User: What are the target and the starting antibody?

Expert: The target is a DUF3303 domain-containing protein from the TACK group: MARYLVLWRVNPAAPWPTDPSETLKLLEVMWATIDDLQKKGEIEEGGYFLDGNSGYAIVEGDGMDIFRQSNMFLPYMAGEIQEIITFEKAKEITKALLEAQIAATKK

The starting antibody Fv, numbered sequentially along each chain, is: VH: QVQLVQSGSELKKPGASVRISCKASGYTFTYYSINWVRQAPGQGLEWMGWINTLTGEPTYAQAFTGRFVFSLDTSVNTAYLQINSLEAGDTAVYYCARNLIFNPTPLDYWGQGTLVTVSS VL: QSALTQPPSASGSPGQSVTISCTGTSSDILGYNAVSWYQQHPGSAPKLIIYEVSKRPSGVPDRFSGSKSGNTASLTVSGLQAEDEADYYCSSFTLSKKYVFGGGTKLTVL

Structure prediction before any mutation:
């Protein structure tokens, strides 16, 4: 199990409806899908960026499941997936690496 | 309180048609596809296909591309399975089950099943 | 023949653990983690107990667990109780967007 940052964005080249009421119906189904994942505790945190066309989610799981879930809205949404670690874990690893380097340069 | 309530059992002769209903309640009907699953007596589960309730588009499993028709009446939150030219081998319990349109992995709620008996 | 193979039966005594296997007939059937398990008591509709290999829906006890290794998924029922006596079906949602069910396993609690 690993922790991921998913960065999603609207794909403007997708076949979006031209009628705003049909666009809303499509978005409501997508939002219902996200609501279900949140209710099941599968999204740790998520939201929109203030550009209105992109956002993020923080999820934990198997990378192949995260890949599949991040692509469930294709072609309407596109995403980028980054594996992440906590600030505390990053500090621990960075310190250990630098301490090893310091030890190697002594004498 | 999500429910899928199916119509009652049917006794039919070979060559007839039958239409099974699956009425949904407790959720927004157009957010979930409706799947049909067959279980012949003493046998396992067999996926027949689904219908996308947002678009009305059916998808049939290969074995069910002929005599089986999926349809909807979204005004009453109901999906239908019609079986034409009934054969004795169509005797089975037929279930409806739902999955999210954009996340189809689990069939999380099922109807109670409708027994169709085809005998001469 | 089903594309997913399960043993036709399994048994255990109350309090014990039982594992039911589900193997794809080709290596691509269980190629990614869209595996679910369903419990069916006689005369009742199937009930979802595991999805995405190992996840439990709300209300399913944690004595039901799932795993996958290679082309084989497994359902483990620990702390067996009399009400666990039922038929169990695995399923996969394939890359071609189709559901496939295993042939089912009858679990008997001795």
């Amino acid at each position: 199990m690993a922790r991921y940052l998913v960065l999603w964005r609207v794909n403007p080249a997708a076949p979006w409806p031209t009628d705003p009421s049909e666009t809303l119906k499509l978005l409501e189904v997508m939002w219902a899908t996200i609501d279900d994942l949140q209710k099941k505790g599968e999204i740790e945190e998520g939201g929109y960026f203030l550009d209105g066309n992109s956002g993020y989610a923080i999820v934990e799981g198997d990378g192949m499941d995260i890949f599949r879930q991040s692509n469930m809205f294709l072609p309407y949404m596109a995403g980028e997936i980054q594996e992440i670690i906590t600030f505390e874990k990053a500090k621990e690893i960075t310190k250990a690496l630098l301490e090893a380097q310091i030890a190697a340069t002594k004498k | 309180q999500v429910q899928l309530v199916q119509s009652g059992s049917e006794l039919k002769k070979p060559g007839a048609s039958v239409r099974i209903s699956c009425k949904a309640s407790g959720y927004t009907f157009t957010y979930y596809s409706i799947n049909w699953v067959r279980q012949a007596p003493g046998q396992g589960l067999e996926w027949m296909g689904w219908i996308n309730t947002l678009t009305g588009e059916p998808t049939y499993a290969q074995a069910f591309t002929g005599r089986f028709v999926f349809s909807l009446d979204t005004s009453v939150n109901t999906a239908y399975l019609q079986i034409n030219s009934l054969e004795a081998g169509d005797t089975a319990v037929y279930y409806c089950a739902r999955n999210l349109i954009f996340n189809p992995t689990p069939l999380d709620y099922w109807g109670q099943g409708t027994l169709v008996t085809v005998s001469s | 023949q089903s594309a997913l193979t399960q043993p036709p039966s399994a048994s255990g005594s109350p309090g014990q653990s039982v594992t039911i296997s589900c193997t794809g007939t080709s290596s691509d059937i269980l190629g990614y983690n869209a595996v679910s398990w369903y419990q069916q008591h006689p005369g009742s509709a199937p009930k979802l107990i595991i999805y995405e290999v190992s996840k439990r829906p709300s209300g399913v006890p944690d004595r039901f667990s799932g795993s996958k290794s290679g082309n084989t998924a497994s359902l483990t029922v620990s702390g067996l109780q009399a009400e666990d006596e039922a038929d169990y079906y695995c399923s996969s949602f394939t890359l071609s967007k189709k559901y496939v069910f295993g042939g089912g396993t009858k679990l008997t609690v001795l």

User: Where do they meet?

Expert: The target's site is mostly helical, with nonpolar residues such as Leu26, Val29, Met30 and Phe73, and charged ones including Asp36, Lys40, Glu42, Asp62, Asp65 and Arg68. All structures and binding effects here are inferred by computation, not observed.

User: What does heavy-chain Y31H/I101F do?

Expert: Tyr31, in CDR-H1, rests on target Glu28, Val29 and Ala32, and Ile101, in CDR-H3, on Val29. The pair is predicted to diminish binding sharply. No reliable pose emerges, so neither replacement can be singled out.

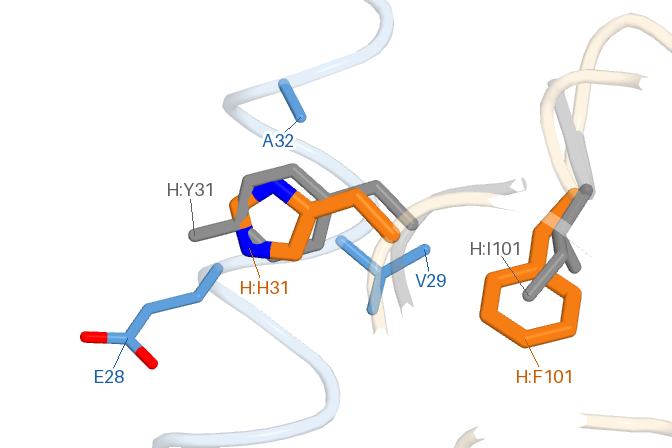
Heavy-chain Y31H/I101F beside target Glu28, Val29 and Ala32, with old side chains gray, new ones orange and target residues blue. These views use one predicted model apiece and draw its polar contacts as dashes; the discussion ignores those that don't recur across predictions.

User: And light-chain G31R/E52Q?

Expert: Gly31, in CDR-L1, grazes target Met64, while Glu52, in CDR-L2, lies near the like-charged Glu42 and Asp65. This variant is expected to hurt badly. Removing that repulsion sounds attractive, but the complex cannot be modelled with confidence.

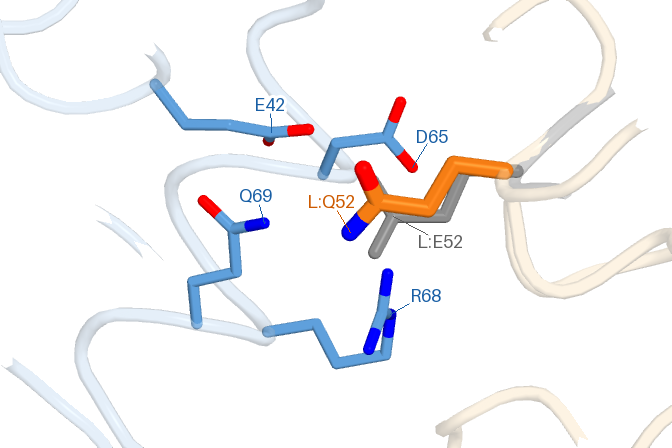
Light-chain E52Q, overlaid on the starting pose, with target Glu42, Asp65, Arg68 and Gln69.

User: What about heavy-chain F102Y/N103T with light-chain E52Q?

Expert: In CDR-H3, Phe102 nestles among target Leu26, Val29, Met30, Thr33 and Phe73, and Asn103 brushes Thr33, Leu37 and Met72. Glu52 faces the same acids. The combination is predicted to be strongly deleterious. Its pose is uncertain, though a hydroxyl may suit that greasy patch poorly.

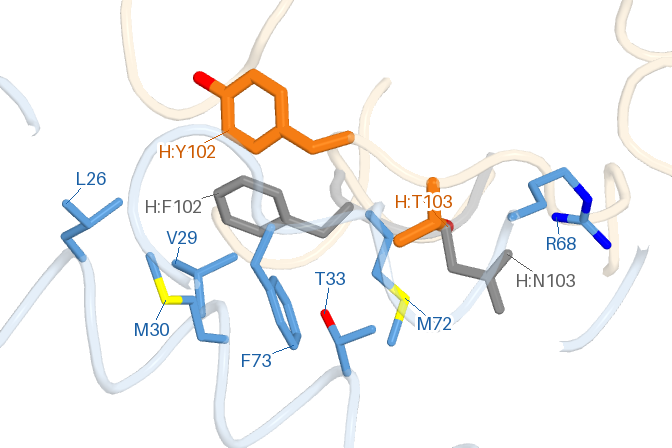
Heavy-chain F102Y/N103T, overlaid on the starting pose, with target Val29, Met30, Arg68 and Phe73.

User: And heavy-chain Y31R with light-chain E52Q?

Expert: These replace the ring on target Glu28, Val29 and Ala32 and the acid near Glu42 and Asp65. They are expected to hurt greatly, again leaving no dependable pose. E52Q recurs in these losses, making it suspect, but it never appears alone.

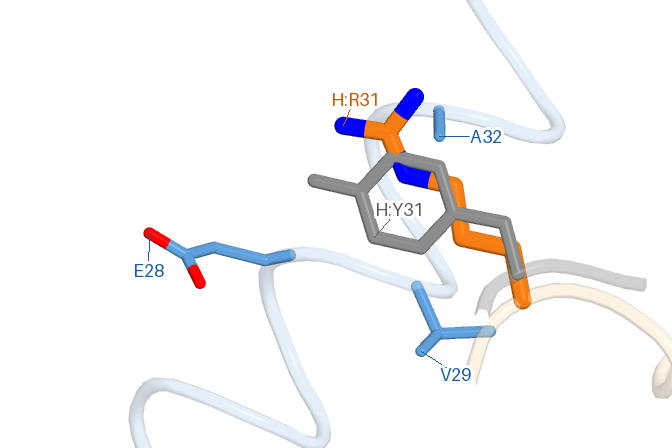
Heavy-chain Y31R with target Glu28, Val29 and Ala32.

User: How does light-chain G31A/K97N fare?

Expert: Gly31 only skims target Met64, and Lys97, in CDR-L3, has no lasting contact. The pair is predicted to boost binding and becomes the current lead. Neither position gains contacts, but heavy-chain Asn103 now hydrogen-bonds to target Arg68 and meets Met72, while light-chain Tyr32 settles on Met64. The benefit may therefore come indirectly, through loop positioning.

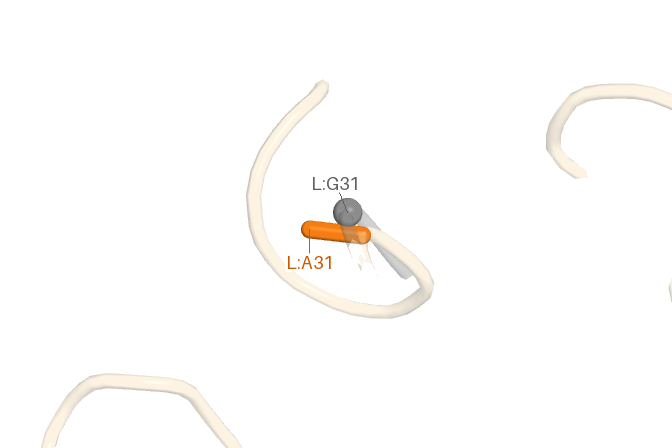
Light-chain G31A, with no target residue close enough to draw.

User: What of heavy-chain T105W with light-chain Y32W/K55D?

Expert: Thr105 grazes target Arg68, Tyr32 lies on Met64, and Lys55 forms a salt bridge with Glu42. The variant is predicted to diminish binding. Both tryptophans reach Arg68, but heavy-chain Asn103 leaves Met72, and Asp55 confronts Glu42 with a like charge. Turning attraction into repulsion plausibly outweighs the added packing.

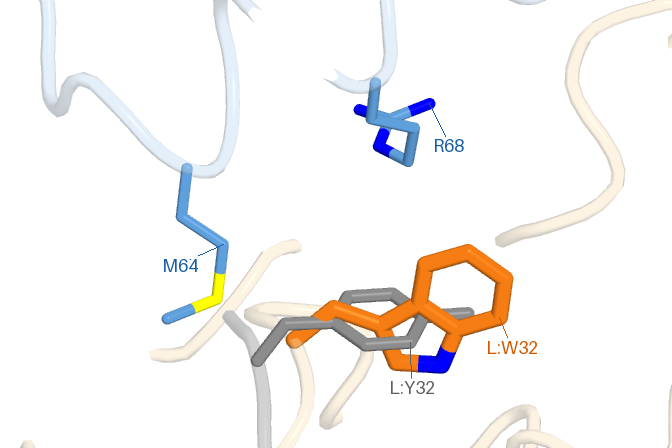
Light-chain Y32W with target Met64 and Arg68.

User: And heavy-chain Y31V/F102Y/N103V?

Expert: Tyr31 and Phe102 flank target Val29, and Asn103 engages Arg68 and Met72. Replacing all three is predicted to be highly deleterious. No trustworthy pose results, though a valine side chain could not supply Asn103's hydrogen bond.

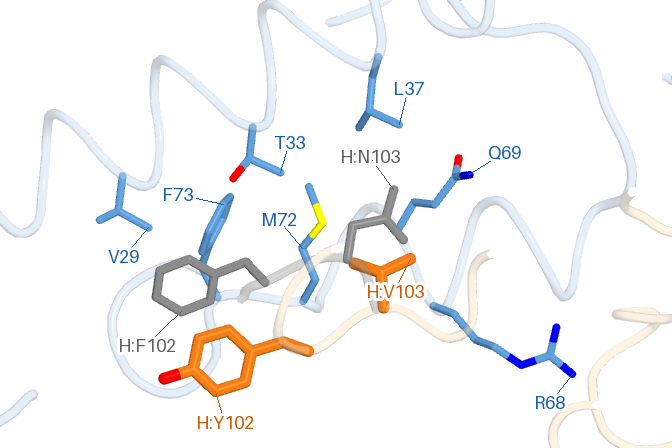
Heavy-chain F102Y/N103V with target Val29, Thr33, Arg68, Met72 and Phe73.

User: What about heavy-chain Y31H/S33A with light-chain Y99F?

Expert: Tyr31 covers target Glu28, Val29 and Ala32, whereas Ser33 and Tyr99 have no steady contact. This set is expected to hurt considerably. His31 keeps the same partners and the other two positions gain none, so the contacts leave the loss unexplained.

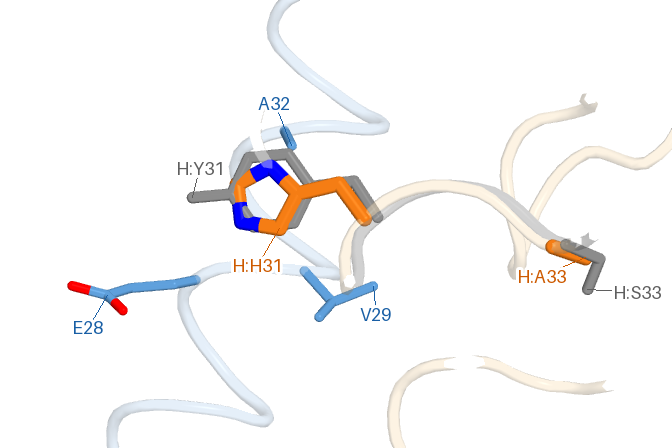
Heavy-chain Y31H/S33A with target Glu28, Val29 and Ala32.

User: And heavy-chain Y31H/P106E with light-chain L95I?

Expert: Only Tyr31 consistently touches the target, at Glu28, Val29 and Ala32. The variant is expected to help and becomes the current lead, retaining G31A/K97N. His31 preserves those contacts, Ile95 adds none, and Glu106 forms a salt bridge with target Lys40, despite lying near Asp36. That bridge is a plausible source of the gain, though it is not tested alone.

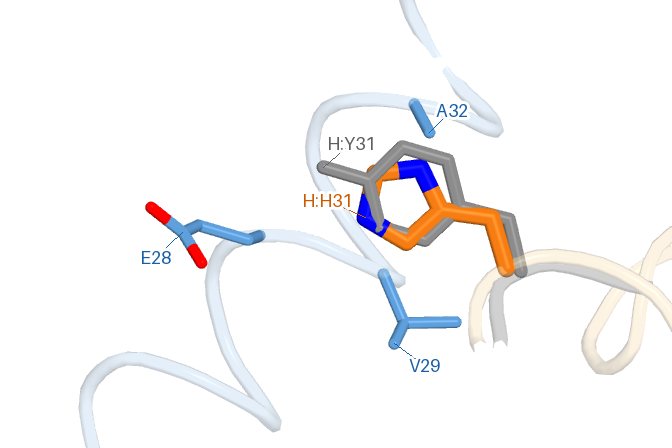
Heavy-chain Y31H with target Glu28, Val29 and Ala32.

User: What does heavy-chain L100I with light-chain Y51P do?

Expert: Leu100 sits against target Thr33 and Asp36, and the framework residue Tyr51 against Lys40. Together the replacements are predicted to diminish binding greatly. Ile100 adds target Ala32, but Pro51 loses Lys40, and light-chain Asn33 loses its hydrogen bond to Asp62. Proline may both remove a useful surface and distort the backbone leading into CDR-L2.

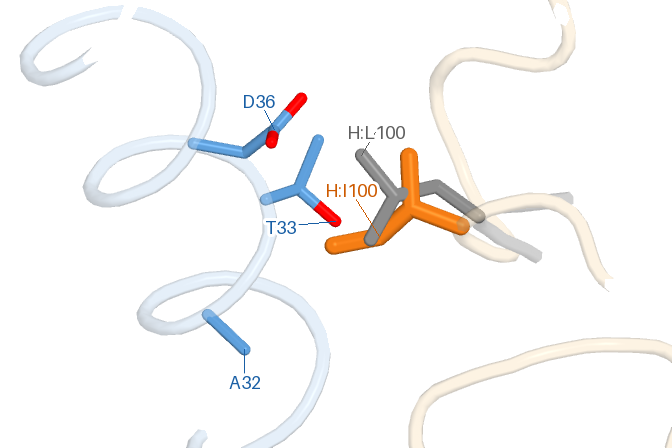
Heavy-chain L100I with target Ala32, Thr33 and Asp36.

User: And heavy-chain F102Y/T105D with light-chain N33H?

Expert: Phe102 fills the nonpolar patch, Thr105 brushes target Arg68, and Asn33 hydrogen-bonds to Asp62 and Asp65. The variant is predicted to be severely deleterious. Asp105 gains a salt bridge with Arg68, but heavy-chain Asn103 loses Arg68 and Met72. Tyr102 trades Leu26 for Met72, and His33 keeps only packing and a backbone hydrogen bond with Asp65. One new charge pair apparently cannot offset these disruptions.

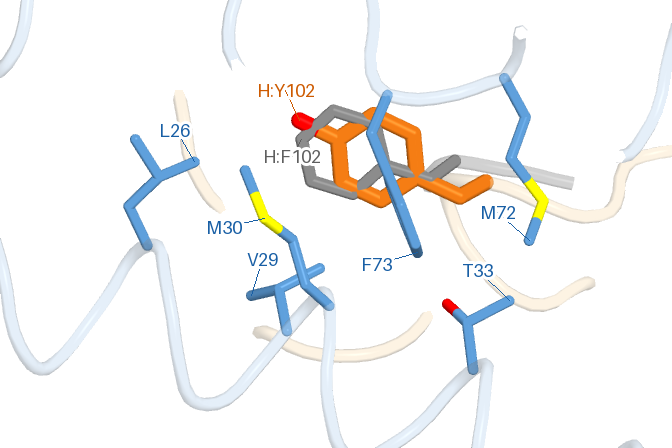
Heavy-chain F102Y with target Leu26, Val29, Met30, Thr33, Met72 and Phe73.

User: How about heavy-chain L100Y/F102I with light-chain N33H?

Expert: Leu100 meets target Thr33 and Asp36, Phe102 the nonpolar patch, and Asn33 both Asp62 and Asp65. These replacements are expected to hurt substantially. No pose is reliable, but isoleucine may fill the patch less well than a flat ring.

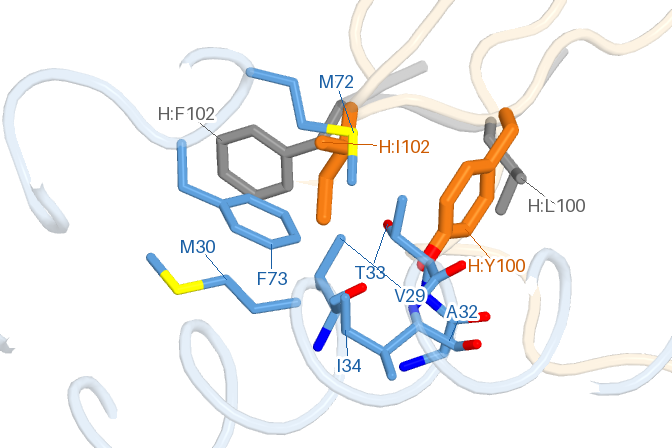
Heavy-chain L100Y/F102I, overlaid on the current lead's pose, with target Val29, Met30, Thr33 and Phe73.

User: And heavy-chain L100F/I101Y with light-chain Y51F?

Expert: Leu100 touches target Thr33 and Asp36, Ile101 touches Val29, and Tyr51 touches Lys40. The set is predicted to diminish binding steeply. Phe100 adds Ala32 and Phe51 keeps Lys40, but Tyr101 loses Val29. Light-chain Asn33 also loses its bond to target Asp62, and light-chain Glu52 a salt bridge with Arg68. The bulkier CDR-H3 may shift the whole fit.

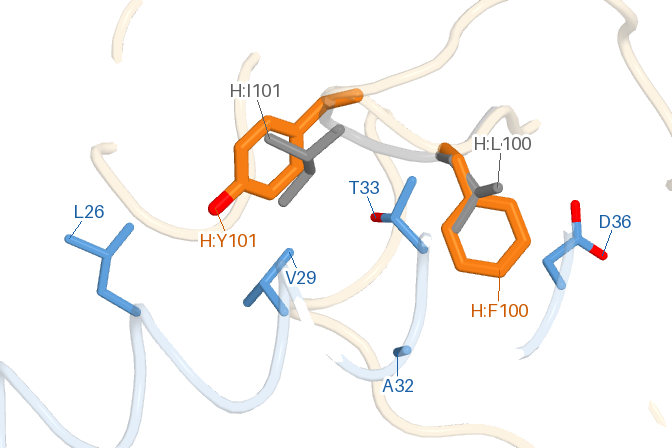
Heavy-chain L100F/I101Y with target Val29, Ala32, Thr33 and Asp36.

User: What about heavy-chain L54E/I101T/F102M?

Expert: Leu54, in CDR-H2, joins Ile101 and Phe102 around target Val29. The variant is predicted to be very deleterious and has no convincing pose. Bringing a charge and a hydroxyl to this nonpolar cluster while removing its phenyl ring probably weakens the packing.

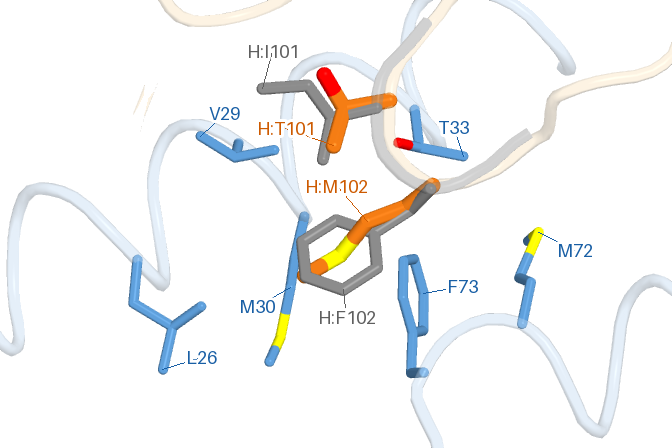
Heavy-chain I101T/F102M with target Leu26, Val29, Met30 and Phe73.

User: And light-chain L30G/K55R/Y99F?

Expert: Lys55 pairs with target Glu42, while Leu30 and Tyr99 lack steady contacts. The variant is predicted to be beneficial and becomes the current lead. Arg55 keeps the salt bridge and adds a hydrogen bond to the backbone of target Lys40, which its broad guanidinium group may make possible. Elsewhere, heavy-chain Leu54 gains target Leu26, light-chain Tyr32 gains Arg68, and light-chain Asn33 adds a backbone hydrogen bond with Asp65, while heavy-chain His31 and Leu100 lose Glu28 and Thr33. No single replacement can take the credit.

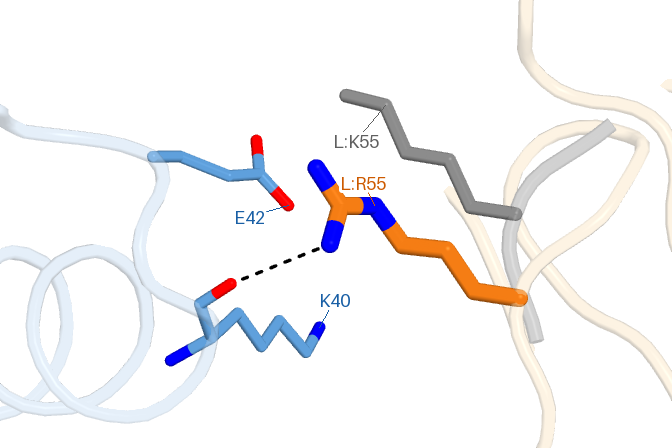
Light-chain K55R with target Lys40 and Glu42.

User: What of heavy-chain L54M/P104A with light-chain Y32V?

Expert: Leu54 rests on target Leu26 and Val29, Pro104 skims Arg68, and Tyr32 spans Met64, Asp65 and Arg68. This combination is expected to hurt a great deal. Met54 keeps both partners, but Ala104 loses touch and Val32 only grazes Met64. Valine is probably too short to replace the ring, and losing proline may loosen CDR-H3.

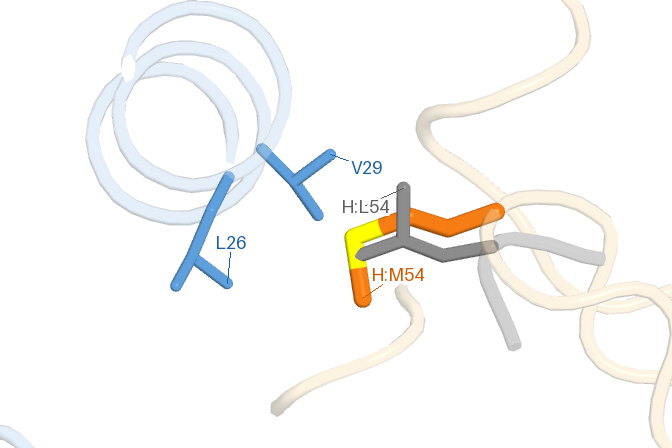
Heavy-chain L54M with target Leu26 and Val29.

User: Which design is best overall?

Expert: It carries heavy-chain Y31H/P106E and light-chain L30G/G31A/K55R/L95I/K97N/Y99F. It is predicted to bind far better than the start, with a confidently modelled interface: VH: QVQLVQSGSELKKPGASVRISCKASGYTFTHYSINWVRQAPGQGLEWMGWINTLTGEPTYAQAFTGRFVFSLDTSVNTAYLQINSLEAGDTAVYYCARNLIFNPTELDYWGQGTLVTVSS VL: QSALTQPPSASGSPGQSVTISCTGTSSDIGAYNAVSWYQQHPGSAPKLIIYEVSRRPSGVPDRFSGSKSGNTASLTVSGLQAEDEADYYCSSFTISNKFVFGGGTKLTVL

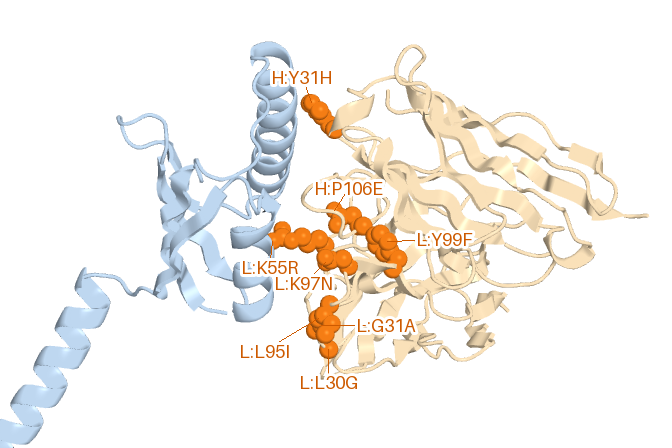
The final complex, with the target pale blue, the binder pale orange and changed side chains as orange spheres.

User: So what does this target want from a binder?

Expert: The predictions favor nonpolar packing around target Val29, with heavy-chain Phe102 central, Leu54 and Ile101 alongside, Leu100 against Asp36, and a tyrosine or histidine ring at heavy-chain 31. They also favor matched polar partners: heavy-chain Asn103 for target Arg68, heavy-chain Glu106 for Lys40, light-chain Asn33 for Asp62 and Asp65, and a positive light-chain 55 for Glu42. Light-chain Tyr32 and Tyr51 supply rings against target Met64 and Lys40.

They disfavor variants that replace heavy-chain Phe102, enlarge heavy-chain 100 or 101, shrink light-chain Tyr32, neutralize light-chain Glu52, or put proline at light-chain 51 or an acid at light-chain 55. Because replacements always come in groups, each of these preferences remains an inference.